# Minibinder variants against a CheW-like domain

The target was a CheW-like domain-containing protein from Alphaproteobacteria.

Target sequence: MDQLYLLATLAGTRVAVAAQEVEAVVKLADISPVPGMPAHVAGLSALRSRVLTIIDVPALICGAPTPLLQRGLAIIADISGHSYGLMVDAVHDICQVPEGNLPLRGQLDRAWAPYALAIVEQYGHPHLLVSLASFIETGLLAQAA

Starting binder: SNLFREFVRWYNEEPGTATKEEVRELLRRVEENLEEVERALESGEYDEEEFYPIYLRAMIRMLREWLEQQ

Predicted starting complex, target first:
């Protein structure tokens, strides 16, 4: 069967994520900031019996922190035994893409270059294919040092 | 239970592991969940973003299409 993608808007950019990487999509409760954390770590949030590390993707990609007073959607991913919530602007669909993905071509925004893997075209729009695991790990390594 | 994760597992493992009857049962559960979400949205208990009926409608569409091809 064709690859199944979650289509979303992340930091103002249309993205695609393989559905198998997604644990859930939730509306975040309160986020508790933690002093001394990198700017792209918005804080911690509770989801039932688990603690999520909340990643402020606009802060990571563009250096523009999202105001904490605006709670929004997050894609939940479990990576290496830790639960992460990635803040997203919107989720649009789960769909198959029979054509598969396309290689990156032309000019890619430099801020996105470390994270983009390919292009997924759907509904007349290109979406940057990102891996949640690689995205989180790459972002953490790029900022943590 | 997490119907989204069950659907993704079915989608990725589908041709060797699920019977037609199992897929019909998954479809019924997703349809029931969509009805619950729609009632909650009408009552104002939840907003659409918390229940993601877009997901549920997409899952139903794909499960029905698979069943029709069997």
């Amino acid at each position: 069967m064709d690859q199944l993608y979650l289509l979303a808007t992340l930091a103002g950019t249309r993205v695609a994520v393989a559905a198998q990487e997604v644990e859930a999509v939730v509306k975040l409760a309160d986020i508790s900031p933690v002093p001394g954390m990198p700017a792209h770590v918005a804080g911690l949030s509770a989801l039932r019996s688990r603690v999520l590390t909340i990643i402020d993707v606009p802060a990571l990609i563009c250096g523009a922190p999202t105001p904490l007073l605006q709670r929004g959607l997050a894609i939940i991913a479990d990576i290496s035994g830790h639960s992460y919530g990635l803040m997203v602007d919107a989720v649009h669909d789960i769909c198959q893409v029979p054509e598969g993905n396309l290689p990156l071509r032309g000019q890619l925004d430099r801020a996105w270059a470390p994270y983009a893997l390919a292009i997924v075209e759907q509904y007349g729009h290109p979406h940057l294919l990102v891996s949640l695991a690689s995205f989180i790990e790459t972002g953490l390594l790029a900022q943590a040092a | 239970s997490n119907l989204f994760r069950e659907f993704v597992r079915w989608y990725n493992e589908e041709p060797g592991t699920a019977t037609k009857e199992e897929v019909r049962e998954l479809l019924r559960r997703v349809e029931e969940n969509l009805e619950e979400v729609e009632r909650a949205l009408e009552s104002g208990e939840y907003d659409e973003e918390e229940f993601y009926p877009i997901y549920l409608r997409a899952m139903i569409r794909m499960l029905r299409e698979w069943l029709e091809q069997q």

Every structure and outcome below was computationally predicted, not measured in a laboratory.

## The binder's helices and neighboring loops

The first mutant carried the binder swaps N2E and M62R, and the prediction was a large loss in affinity against the reference (the best design so far, here the starting binder). N2 had hydrogen-bonded to the backbone of target E23, while M62 in helix 3 rested on target L4 and Q96. Charge may have suited neither site, but the mutant could not be placed reliably on the target.

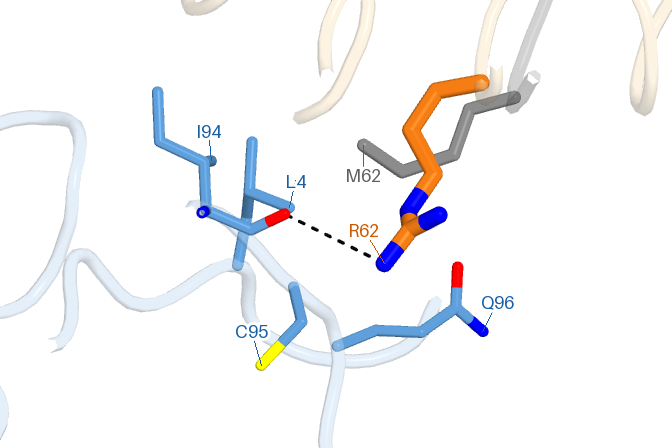
M62R near target L4, I94, C95 and Q96, with the old side chain gray, the new one orange and target residues blue. Dashes in these pictures mark polar contacts in a single prediction; the description keeps to bonds found in a majority of the models.

The F7M/A58Y mutant looked like a far worse binder than the reference in the modelling. Binder F7 had lain against target L4, and A58 against target I94. A tyrosine may not fit where alanine sat, although no dependable complex emerged to confirm crowding.

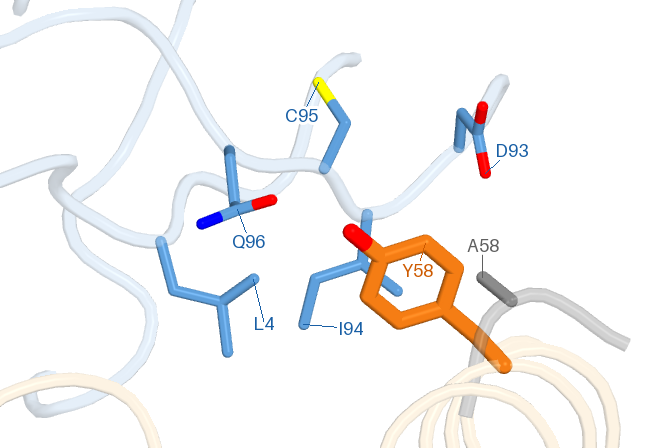
A58Y beside target L4 and D93 to Q96.

For N2Q with E50K, predicted binding deteriorated relative to the reference. Binder N2 had bonded to the backbone of target E23, whereas E50 had no consistent partner. The new lysine might have been repelled by nearby target K27, but the mutant's position was too uncertain to tell.

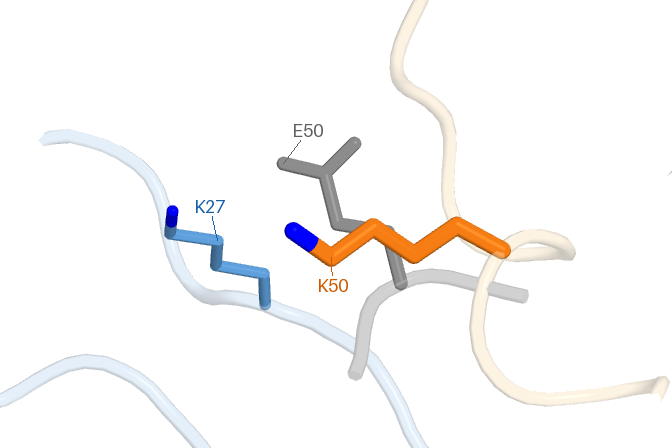
E50K near target K27.

The computed reading of Y11L with Y52I was a large drop in affinity. Binder Y11 had touched target M1, D2, L4 and Q96, hydrogen-bonding to Q96 and the D2 backbone, while binder Y52 covered target V25 and L73. Both replacements lacked the ring and hydroxyl, and no clear binding mode remained.

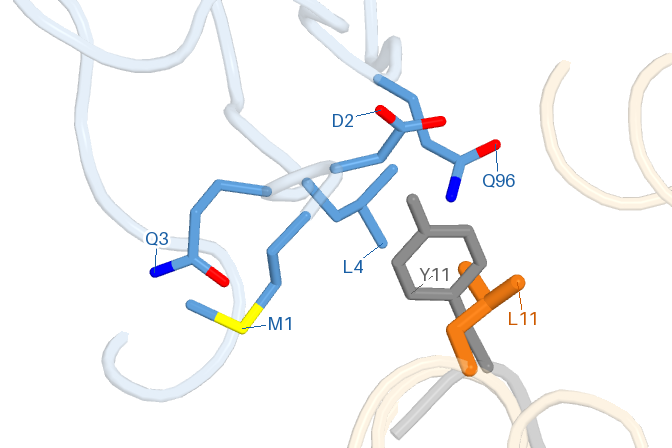
Y11L among target M1 to L4 and Q96.

The F7R/V8I/N12L mutant was modelled as a much poorer binder than the reference. In helix 1, F7 had met target L4, V8 had fitted against target A19 and Q20, and N12 had only grazed that glutamine. Charge beside a leucine or extra bulk at position 8 could explain the result, though the new contacts were unresolved.

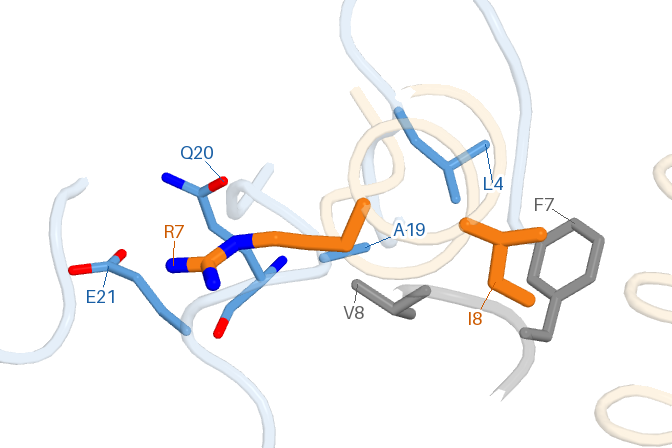
V8I and F7R, laid onto the earlier design's pose, near target L4, A19, Q20 and E21.

With F4M, Y11A and E14R, expected binding fell below that of the reference. Binder F4 had sat on target V22 and I94, Y11 had reached target L4 and its neighbors, and E14 had no lasting contact. Losing two aromatic rings was a plausible cause, but the mutant had no well-defined placement.

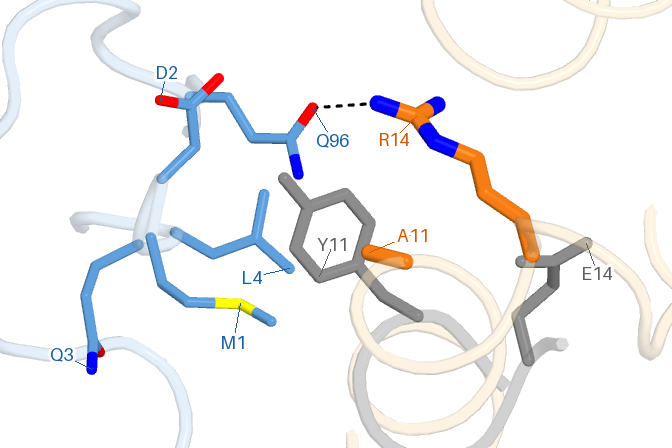
Y11A and E14R near target M1 to L4 and Q96.

## The target strand around V25 and its flanks

The prediction for E49P, E50V and Y52D together was a large gain in affinity, and this mutant became the reference. In the binder loop before helix 3, E49 had merely brushed target K27, whereas P49 nestled against target V26, L28 and L47. V50 and D52 formed backbone-to-backbone hydrogen bonds with target K27 and V25, respectively, and D52 kept the tyrosine's packing on target V25 and L73.

Binder L41, G44 and Y46 also picked up target K27, R71 and A29, respectively, while R5 lost its salt bridge to target E23. Pairing the loop with the target strand probably drove the gain, perhaps helped by proline's rigidity, but no single swap could be credited.

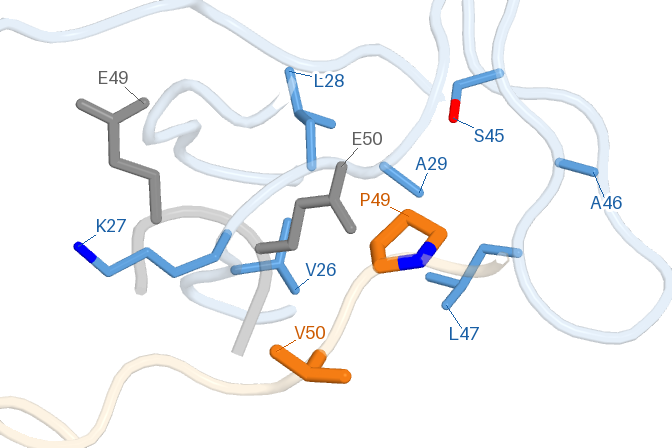
E49P and E50V near target V26 to A29 and S45 to L47, with the old binder laid onto the new pose.

The R5L/G44Y/R61F mutant looked far weaker than the new reference in predicted binding. Binder R5 had hydrogen-bonded to the backbone of target A19, Q20 and V22, and R61 had made a salt bridge with target D93 and a hydrogen bond to the target I94 backbone. Hydrophobic side chains cannot supply those bonds, and replacing the flexible G44 may have strained the loop by target R71. No trustworthy pose was obtained.

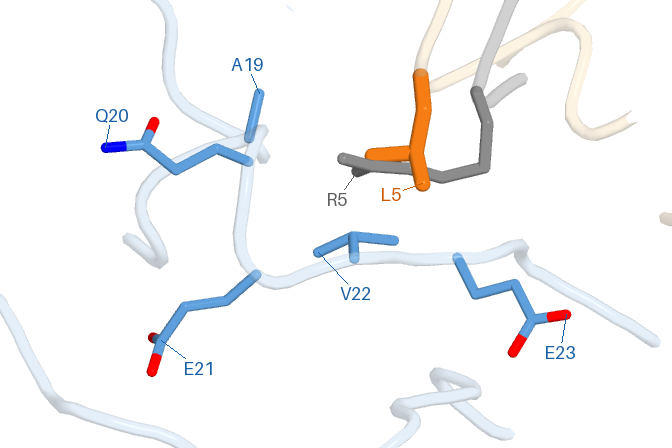
R5L beside target A19 to E23.

For R5K with Y55R, modelled binding deteriorated sharply. K5 held none of the arginine's contacts, suggesting that positive charge alone was insufficient. In helix 3, Y55 had covered target A24, V25 and I94; R55 kept only I94 of these and bonded to the backbone of target V22 and E23. Binder N2 and F4 also lost contacts, and new packing by P49, F51 and I54 evidently did not compensate.

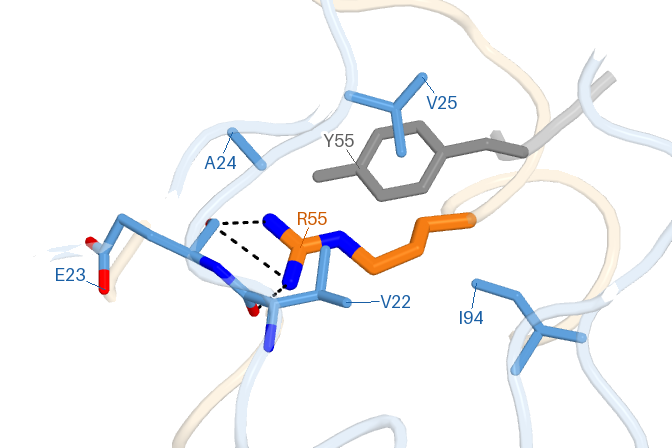
Y55R among target V22 to V25 and I94.

R5N, Y11D and Y46W together probably cost affinity, according to the prediction. The shorter N5 had no stable contact, and D11 retained target L4 and Q96 but gave up M1 and D2. Binder N2 lost its bonds to target E23, and F4 left target I94. W46 preserved the contacts with target A29 and R71 and added a bond to the target L28 backbone, so the helix 1 swaps seemed the likelier cause.

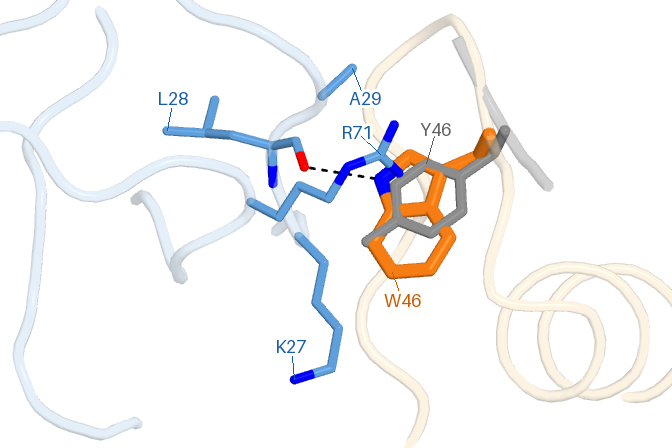
Y46W near target K27, L28, A29 and R71.

The F4I/Y46W/D52E mutant was computed to be a worse binder than the reference. F4 had spanned target A19, V22 and I94, but I4 reached only target A24. W46 kept its packing without the backbone bond to target R71, while E52 kept the aspartate's contacts and added a salt bridge to target K27. Binder R5 gained a salt bridge to target E23, but it and N2 lost bonds to the target backbone. Poorer seating of helix 1 may have outweighed the new charge pairs.

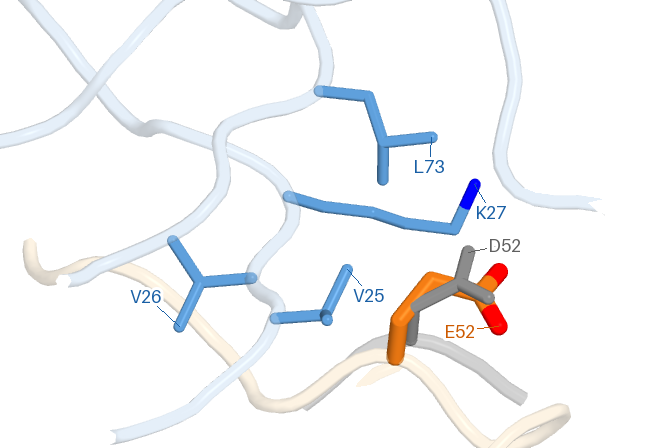
D52E beside target V25, V26, K27 and L73.

## The target surface from L4 and I94 to R48

With V50W and M62N, predicted binding fell far below that of the reference. Binder V50 had held target K27 through its backbone, and M62 had leaned on target L4. Polar asparagine is a poor match for leucine, and tryptophan might have disturbed the loop, but the modelling settled on no convincing arrangement.

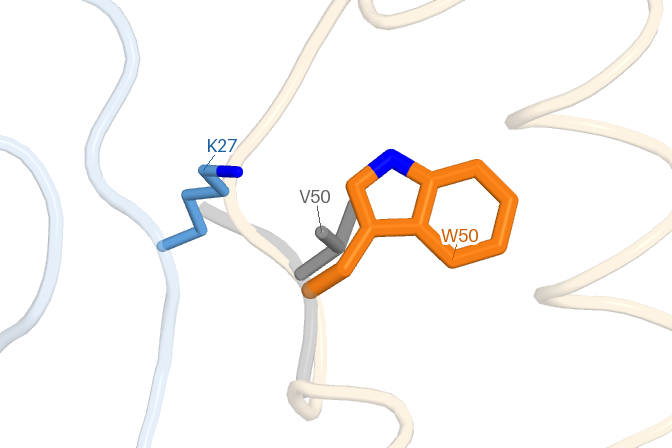
V50W near target K27.

The computed reading of P15R with M62I was a large rise in affinity, and both swaps were carried forward. Binder loop position 15 stayed peripheral, skimming target M1 as proline and target D2 and Q96 as arginine. I62 touched both target L4 and I94, where methionine had reached only L4, and binder I54 gained target V91. A branched hydrophobic side chain may have fitted this patch better, although M62I was not tested alone.

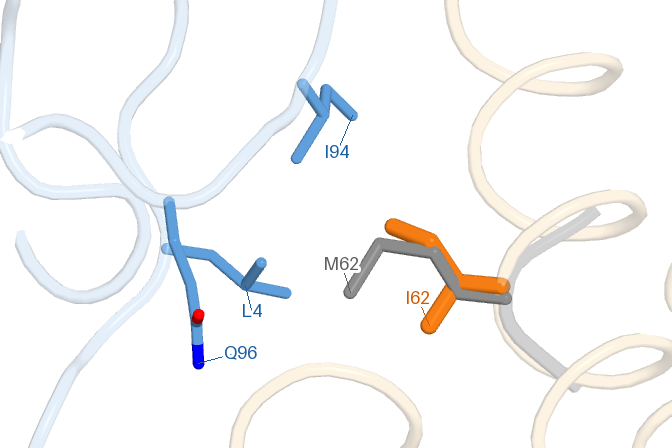
M62I among target L4, I94 and Q96.

The R5N/E48Y mutant looked like a far worse binder than this reference in the prediction. R5, which now packed against target E23 and formed a salt bridge with it, gave way to an asparagine that scarcely reached the target. Binder E48 had hydrogen-bonded to the backbone of target R48, whereas Y48 made only glancing contact with target K27 and A29. Binder Y46, P49 and I54 also lost packing, consistent with a loosened interface.

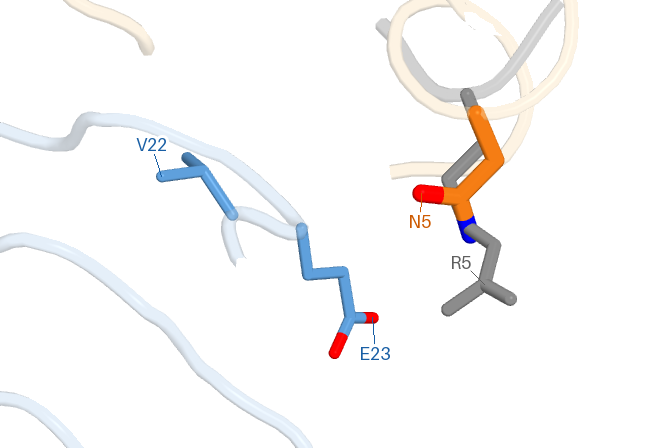
R5N beside target V22 and E23.

For V50D with F51E, expected binding deteriorated greatly relative to the reference. D50 kept the backbone bond to target K27, but E51 sat only loosely by the strand where F51 had rested on target A24. Binder L41, G44 and Y46 lost contacts as well. Two more carboxylates in an already acidic loop, in place of hydrophobic groups, may have distorted it.

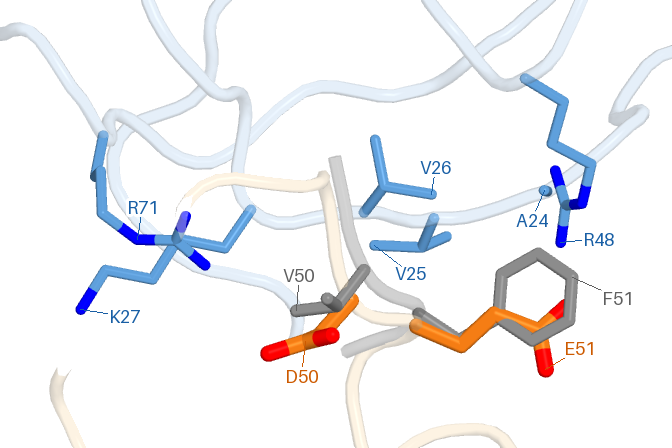
V50D and F51E near target A24 to K27, R48 and R71.

The prediction for I54V with Y55V was a gain in affinity, making this mutant the reference. In helix 3, V54 still met target V91, and V55 kept target V25 and I94 but not A24. Binder F4 lost target A19, and A58 lost target I94. The contacts did not explain the improvement.

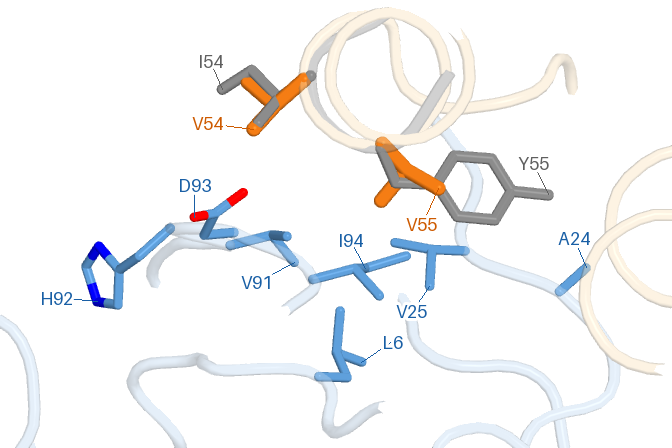
I54V and Y55V near target L6, A24, V25 and V91 to I94.

## The interface as a whole

The best design combined P15R, E49P, E50V, Y52D, I54V, Y55V and M62I. It had a confidently modelled interface and was predicted to bind far better than the starting binder.

Final binder: SNLFREFVRWYNEERGTATKEEVRELLRRVEENLEEVERALESGEYDEPVFDPVVLRAMIRILREWLEQQ

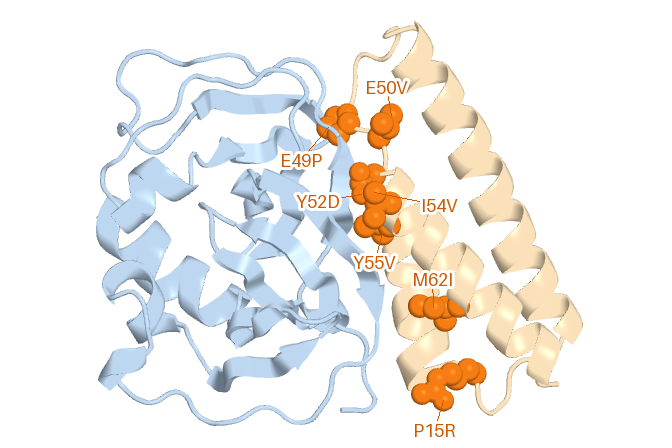
The final complex, with the target pale blue, the binder pale orange and side chains that differ from the start as orange spheres.

The predictions favored a binder loop whose backbone paired with target K27 and V25 through positions 50 and 52. Around that pairing, P49 met target V26, L28 and L47, Y46 lay on target A29 and R71, F51 covered target A24, and E48 bonded to the target R48 backbone.

In and beside helix 1, they favored aromatics at position 4, against target V22 and I94, and at 7 and 11, against target L4, with a compact V8 and with N2 and R5 bonding to the target backbone between A19 and E23. Helix 3 did best with branched aliphatic residues at 54, 55 and 62, facing target V91, V25, I94 and L4, and with R61 paired to target D93.

Because swaps always came in groups, these single-position preferences remain inferences. On that basis, the predictions argued against replacing binder R5 or the helix 1 aromatics, adding bulk at 58, putting charged or strongly polar residues at 51, 55 or 62, and trading backbone hydrogen bonds and packing for extra salt bridges.